# Reading side chains on a minibinder for an NTR domain protein

The target, an NTR domain-containing protein from Panagrolaimus: MSDDQDRDIRIYCTADWIAEVKIIQVLPIDMLYEHEINYTKVYKMPSQFNETFPTTIYSHQQSSACGLKIPENTEDLLVGFINDNTGFSGPPGTMSIDACTYFYQEFKQKLKNGLFVNCTNYDKEQ

The starting design, a 64-residue minibinder: MRIKSPEELMELYLKNRELFEESIDEDGNYVLTYRSKYYVYIAVLEKKGDELVLLAFARAIRRP

The site on the target takes in a helix (Arg7 to Thr14), strand residues His60 and Phe81, and loops around Ser64, Asp84, Cys100 and Tyr122. The binder meets it mainly with its third and fourth strands and nearby loops. All structures and binding effects here are model predictions, and experiments might show otherwise.

## 1. Position 63

Q: What does Arg63 to Met, near the binder's C-terminus, do to the starting design?

A: It is predicted to be neutral. Arg63 rests against target Tyr102, while the uncharged Met also reaches target Arg7 and Ile11. The wider reach brings no clear advantage, and the start remains the running best.

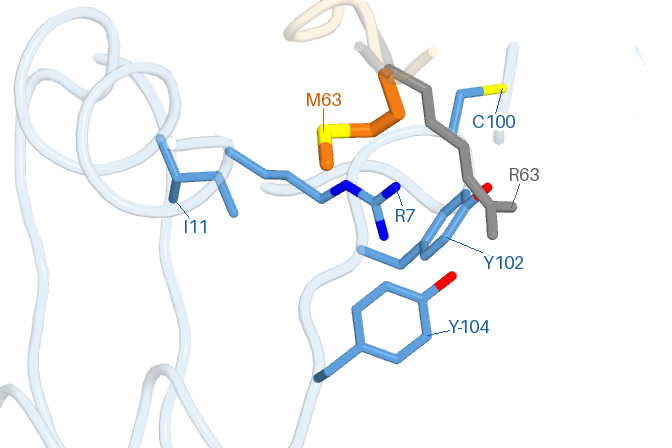
Arg63 to Met near target Arg7, Ile11 and Tyr102, with the old side chain gray, the new one orange and target residues blue. Each close-up shows one of several predicted models, with close polar atoms joined by dashes; the discussion ignores those that don't recur across predictions.

## 2. Positions 41, 42, 57 and 59

Q: How do the strand substitutions Tyr41 to Arg, Ile42 to Glu, Phe57 to Leu and Arg59 to Tyr fare together?

A: The variant is a far poorer predicted binder, with no reliable pose. Beforehand, binder Phe57 lies against target Phe88, binder Arg59 pairs with target Asp84, and binder Ile42 grazes the target's Ser64 loop. Disturbing any of these could matter, as could altering Tyr41, which has no steady contact.

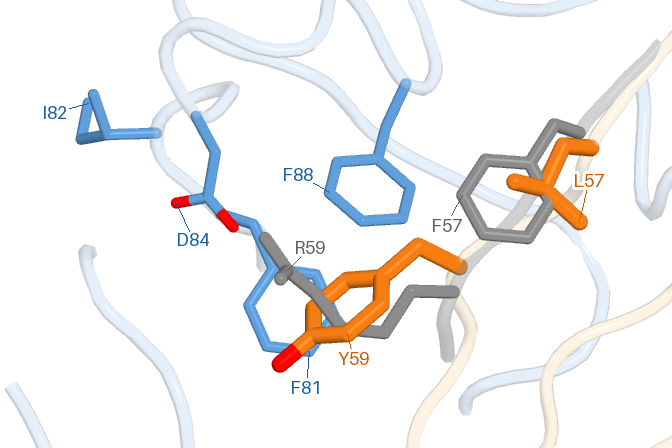
Arg59 to Tyr and Phe57 to Leu, laid onto the earlier pose, near target Phe81, Asp84 and Phe88.

## 3. Positions 42 and 63

Q: What if Ile42 to Glu is paired with Arg63 to His?

A: The pair is predicted to be strongly deleterious, and the binder cannot be placed with confidence. Glu42 is shared with the previous variant, and a charge may be costly beside target Ala65, Cys66 and Cys100. Neither variant isolates it, however.

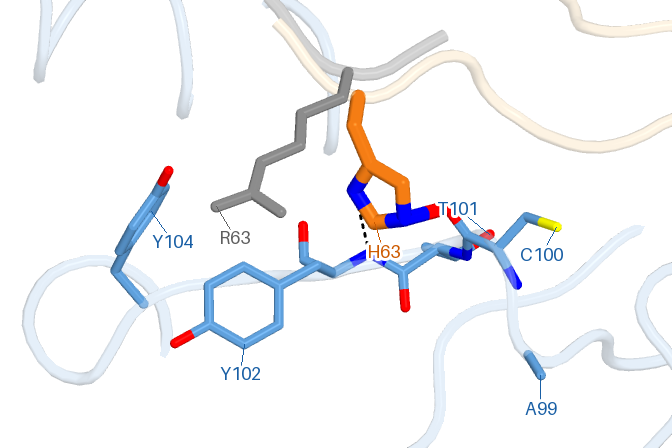
Arg63 to His near target Cys100, Thr101 and Tyr102.

## 4. Position 4

Q: Does Lys4 to Val, in the binder's opening loop, matter?

A: The predicted effect is neutral. Lys only brushes target Thr86, and Val brushes target Asp84 and Thr86, suggesting a peripheral position. Elsewhere, binder Ser36 and Tyr38 pick up target Glu125 and Lys124, but the running best stands.

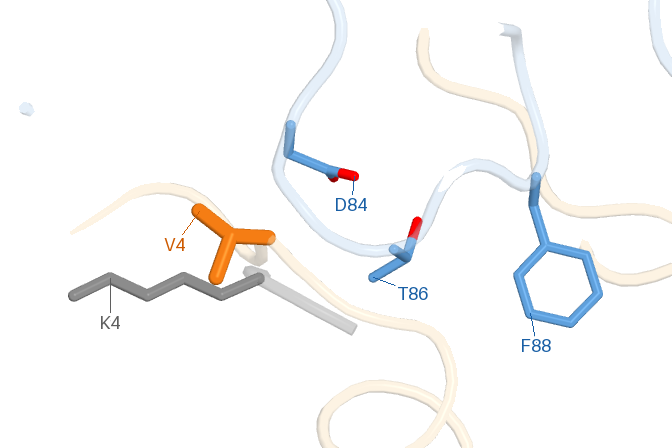
Lys4 to Val near target Asp84, Thr86 and Phe88.

## 5. Position 2

Q: What follows from reversing a charge with Arg2 to Asp?

A: This makes a poorer predicted binder. Arg2 forms a salt bridge with target Asp84, whereas Asp finds no lasting partner. With target Asp16 and Glu125 also nearby, repulsion between acids is a plausible cause.

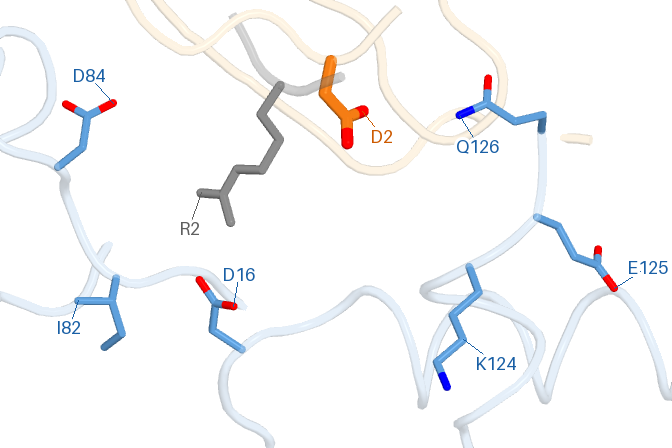
Arg2 to Asp near target Asp16, Asp84 and Glu125.

## 6. Positions 38, 58, 60 and 63

Q: What comes of combining Tyr38 to Gly, Ala58 to Leu, Ala60 to Val and Arg63 to Ile?

A: The set is predicted to be neutral and is not kept. Lacking a side chain, Gly38 gives up the ring's packing on target Arg10 and Tyr122. Meanwhile Leu58 settles against target Ala65 and Cys66, Val60 adds target Asp98, and Ile63 trades target Tyr102 for Arg7 and Ile11. Gains and losses may cancel.

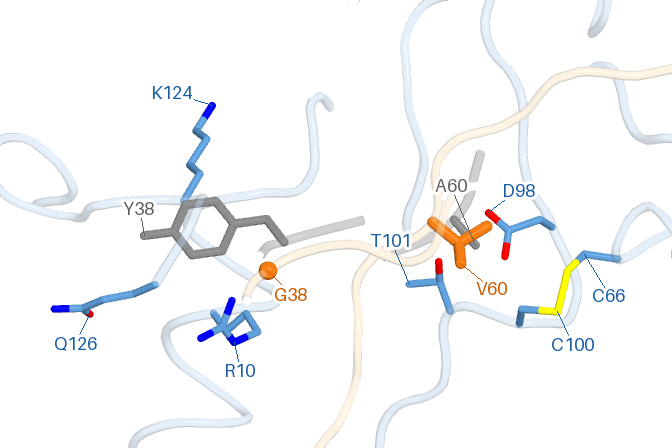
Tyr38 to Gly and Ala60 to Val near target Arg10, Cys66, Asp98 and Cys100.

## 7. Positions 39 and 61

Q: How does the design respond to Tyr39 to Trp with Ile61 to Thr?

A: It becomes a poorer predicted binder, and its pose is uncertain. The original strand residues both cover target Thr14 and Phe81, with Ile61 also contacting target Ala15 and Thr101. Bulky Trp may crowd this patch, or the smaller, polar Thr may cover it badly.

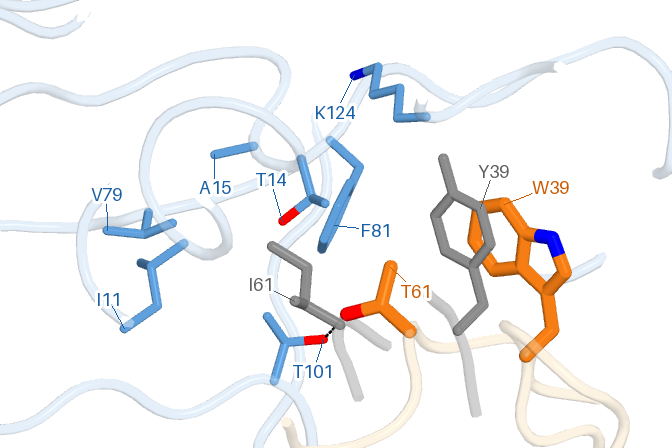
Ile61 to Thr and Tyr39 to Trp near target Thr14, Ala15, Phe81 and Thr101.

## 8. Position 63

Q: What about Arg63 to Val alone?

A: This substitution is predicted to be beneficial, and the variant becomes the running best. Where Arg leans on target Tyr102, Val sits against target Arg7 and Ile11, and binder Ala58 now meets target Ala65. Met reaches those helix residues too without benefit, so the difference may lie in Val's compact, less flexible shape.

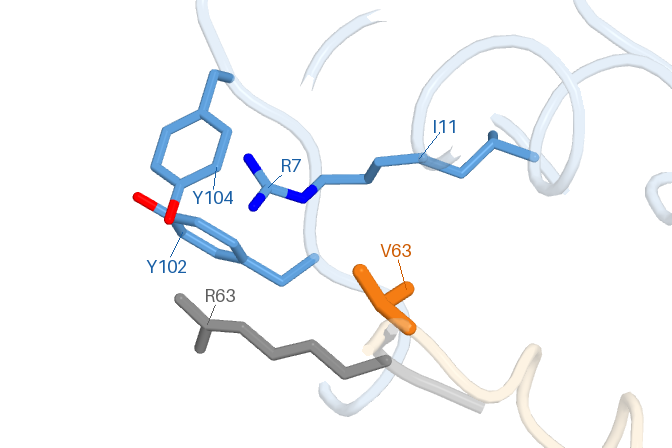
Arg63 to Val near target Arg7, Ile11 and Tyr102.

## 9. Positions 4 and 25

Q: What is the effect of Lys4 to Arg together with Asp25 to Lys?

A: The result is a much poorer predicted binder with no dependable pose. Asp25, on the binder's first strand, hydrogen-bonds to target Ser64, and a long, positive Lys is unlikely to reproduce that geometry. Since position 4 tolerates Val, Lys25 is the likelier cause, though it is not tested alone.

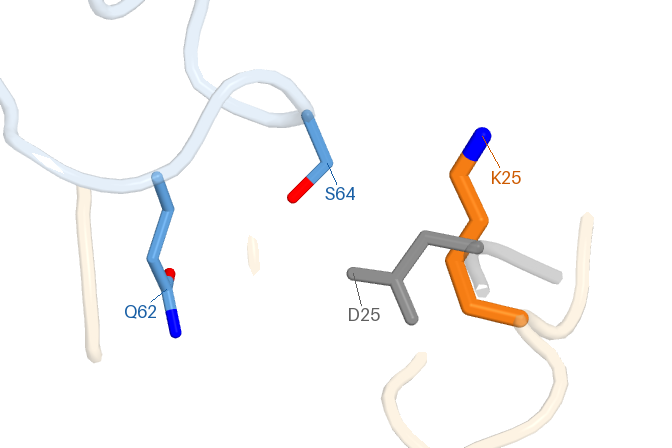
Asp25 to Lys near target Gln62 and Ser64.

## 10. Positions 42 and 54

Q: How do Ile42 to Met and Leu54 to Ser, both on strands, compare with the running best?

A: They are predicted to be neutral and are left behind. Met42, like Ile, lightly touches target Ser64 and Cys66. Ser54 loses Leu's hold on target Phe88, but binder Tyr41 moves against that ring, perhaps compensating.

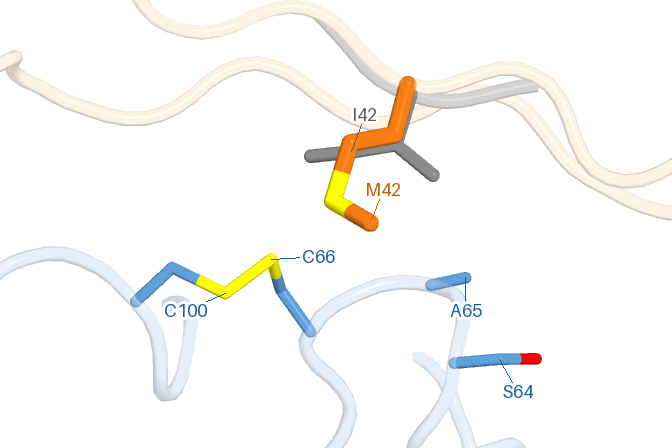
Ile42 to Met near target Ser64, Ala65 and Cys66.

## 11. Position 37

Q: Does the loop charge reversal Lys37 to Glu change anything?

A: It comes out neutral in the prediction and is not adopted. Either residue hydrogen-bonds to target Arg10 through its backbone, and Glu adds a backbone bond to target Glu125. Because the main chain does this work, side-chain charge probably matters little.

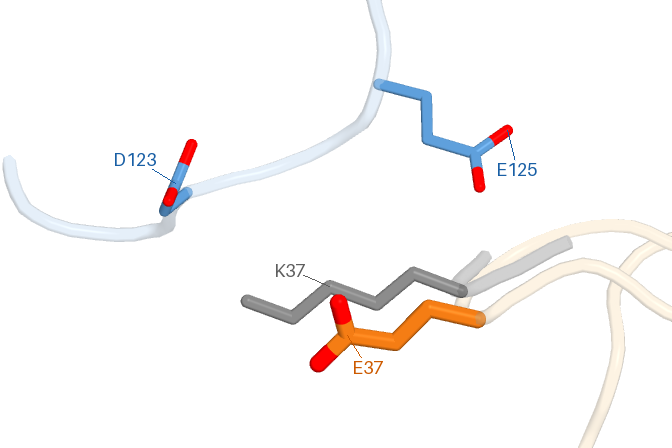
Lys37 to Glu near target Asp123 and Glu125.

## 12. Position 44

Q: What happens with Val44 to Ser on the third strand?

A: The substitution is predicted to be strongly deleterious. Val fits against target Ser64 and Ala65, whereas Ser barely reaches target Gln62 and Ser64. Binder Ala58 also loses target Ala65. This spot appears to need nonpolar bulk that a small hydroxyl side chain cannot supply.

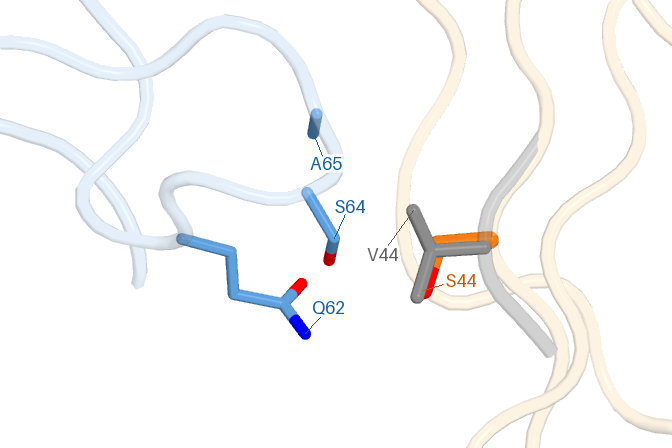
Val44 to Ser near target Gln62, Ser64 and Ala65.

## 13. Positions 2, 38, 60 and 64

Q: Where do Arg2 to Gln, Tyr38 to Ile, Ala60 to Val and Pro64 to Asn lead?

A: They give a better predicted binder, and all carry forward in the new running best. Ile38 keeps Tyr's contacts with target Tyr122 and Glu125, adds target Arg10, Thr14 and Lys124, and bonds to Glu125 through its backbone. Val60 extends from target Cys100 to Cys66 and Asp98. Binder Ser36 and Lys37 also hydrogen-bond to target Glu125.

In exchange, Gln2 gives up a salt bridge, by now with target Asp16, and Asn64 only skims target Arg10, where Pro packs. A closer grip on the target's tail may explain the gain, but no single substitution can be credited.

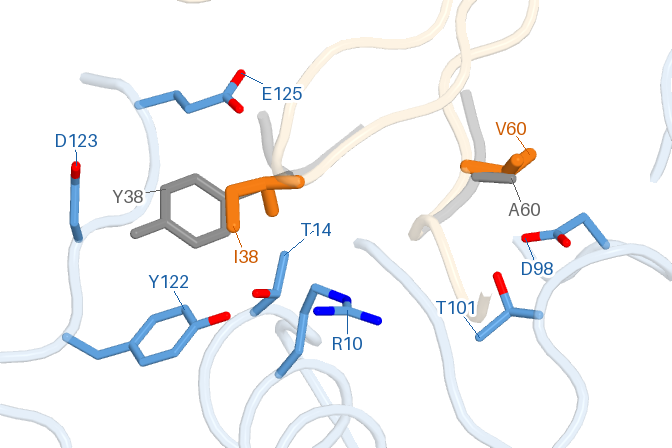
Tyr38 to Ile and Ala60 to Val near target Arg10, Thr14, Asp98 and Glu125.

## 14. Position 2

Q: What does an aromatic ring do here, with Gln2 to Phe?

A: The change is predicted to be neutral, so Gln stays. Phe lies against target Glu125, where Gln makes only glancing contact with the tail, and binder Arg59 pairs with target Asp84. This tolerance suggests that the trouble with Asp2 is its negative charge.

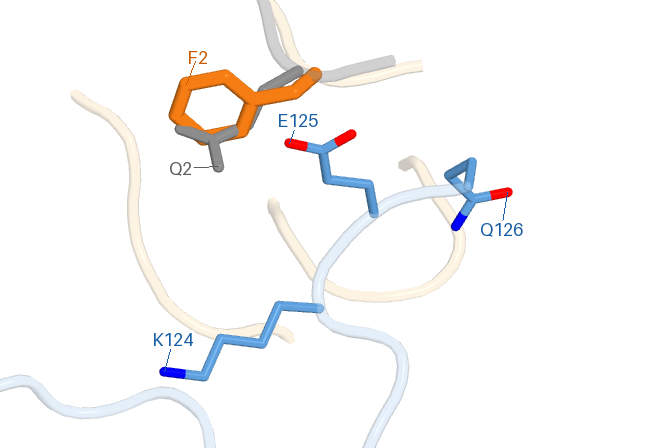
Gln2 to Phe near target Lys124, Glu125 and Gln126.

## 15. Positions 35 and 45

Q: How do Arg35 to Lys and Leu45 to Tyr, on the second and third strands, turn out?

A: Together they are predicted to be beneficial, giving a new running best. Neither position steadily touches the target, before or after. Binder Ile42 and Ala56 gain target Ala65 and His60 respectively, while binder Val60 loses target Cys100. The strands may sit differently, but the contacts offer no direct explanation.

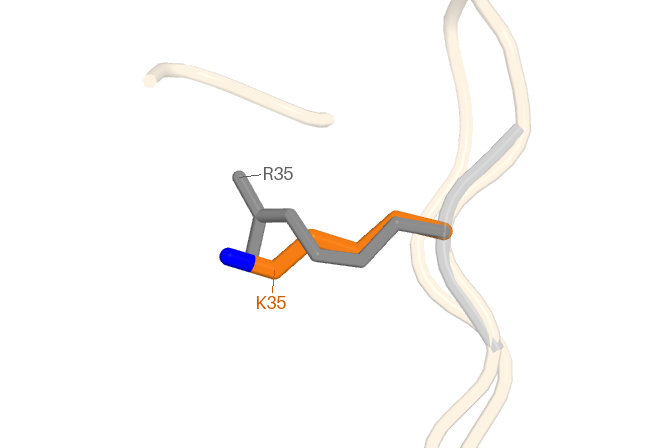
Arg35 to Lys, with no target residue close enough to draw.

## 16. Positions 31 and 39

Q: What results from the strand substitutions Val31 to Leu and Tyr39 to Glu?

A: This variant is a far poorer predicted binder. Leu31 presses closer to target Ser64, but Glu39 keeps only target Thr14, losing Tyr's packing on target Phe81 and Glu125 and its hydrogen bond to the target's Lys124 backbone. Binder residues 36 to 38 also lose their bonds to target Glu125. Replacing a ring with an acid beside that glutamate is the probable cause, though Leu31 may contribute.

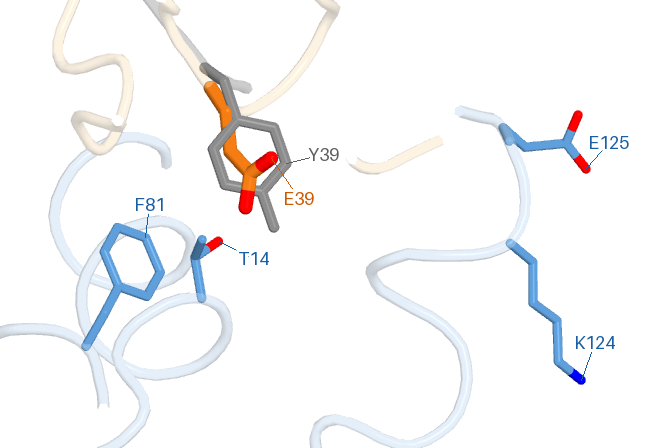
Tyr39 to Glu near target Thr14, Phe81, Lys124 and Glu125.

## 17. Position 30

Q: Is the design sensitive to Tyr30 to His on the second strand?

A: The predicted effect is neutral, and Tyr is retained. Neither ring makes lasting contact with the target, which fits the lack of change.

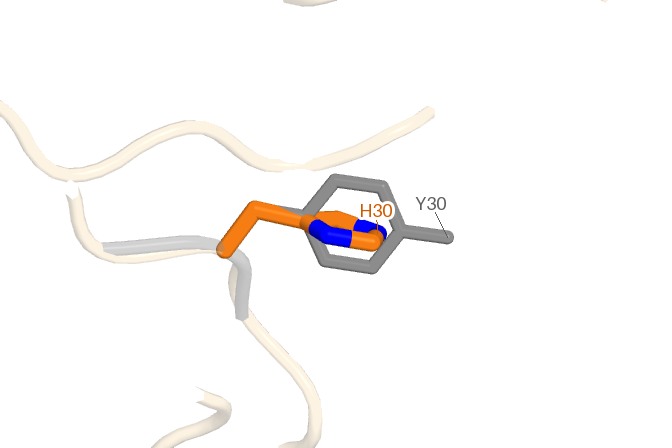
Tyr30 to His, with no target residue near enough to show.

## 18. Positions 41 and 63

Q: What do Tyr41 to Phe and Val63 to His do in combination?

A: The pair is predicted to be deleterious. In the running best, Val63 nestles among target Arg7, Ile11, Thr101 and Tyr102, with a backbone hydrogen bond to Arg7. His leaves the helix and contacts target Tyr102 and Tyr104. Phe41 gives up only a faint touch on target Glu125, so the larger, polar His is the stronger suspect.

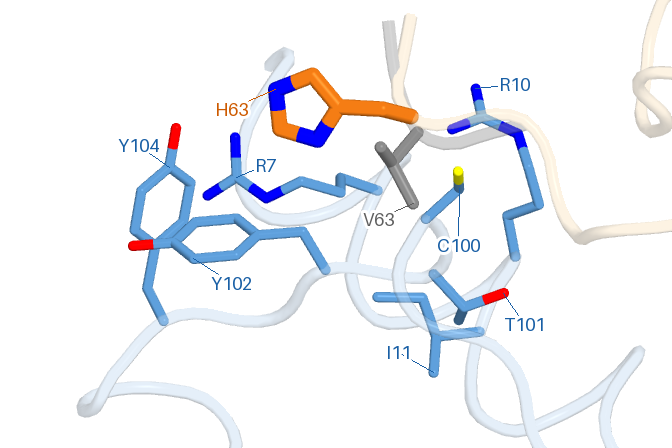
Val63 to His near target Arg7, Ile11, Tyr102 and Tyr104.

## 19. Position 17

Q: What does Arg17 to Pro do in a binder loop?

A: It is predicted to be neutral and is not taken up. Neither residue engages the target, and the loop seems to accommodate proline's restricted backbone.

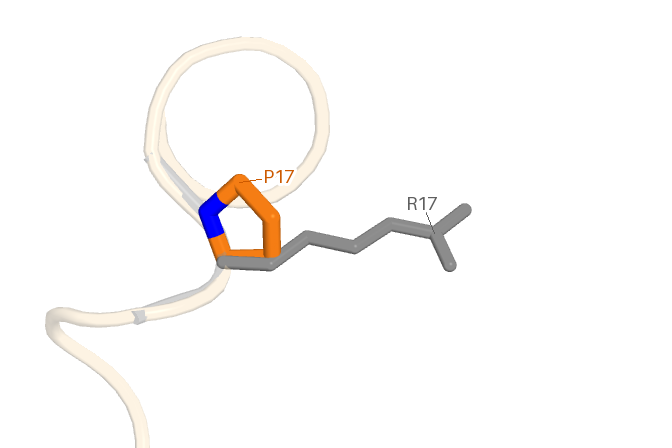
Arg17 to Pro, with no target residue within drawing range.

## What this target wants

The overall best is variant 15, a far better predicted binder than the start, with a confidently modelled interface. It carries Arg2 to Gln, Arg35 to Lys, Tyr38 to Ile, Leu45 to Tyr, Ala60 to Val, Arg63 to Val and Pro64 to Asn.

Its sequence: MQIKSPEELMELYLKNRELFEESIDEDGNYVLTYKSKIYVYIAVYEKKGDELVLLAFARVIRVN

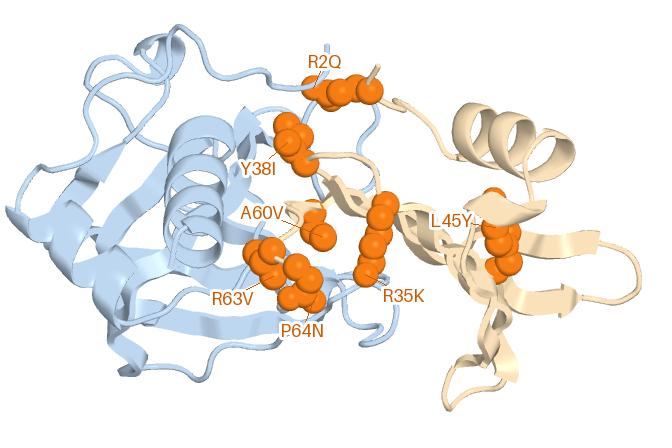
The whole final complex, with the target pale blue, the binder pale orange and side chains that differ from the start as orange spheres.

The predictions favor compact nonpolar side chains at binder positions 44, against target Ser64 and Ala65, and 63, against target Arg7 and Ile11. These have the clearest support from single substitutions.

With evidence only from combinations, they also favor keeping binder Tyr39 and Ile61 over target Thr14 and Phe81, binder Asp25 bonded to target Ser64, a hydrophobic residue at binder position 42, and binder Phe57 on target Phe88. The branched binder residues Ile38 and Val60 appear to suit the target's tail and Cys66 region respectively, with the binder's 36 to 38 loop hydrogen-bonding to target Glu125.

On the binder, the predictions argue against Asp2 and Ser44 and, less directly, against Glu at 39 or 42, Lys25, His63, and Trp39 paired with Thr61.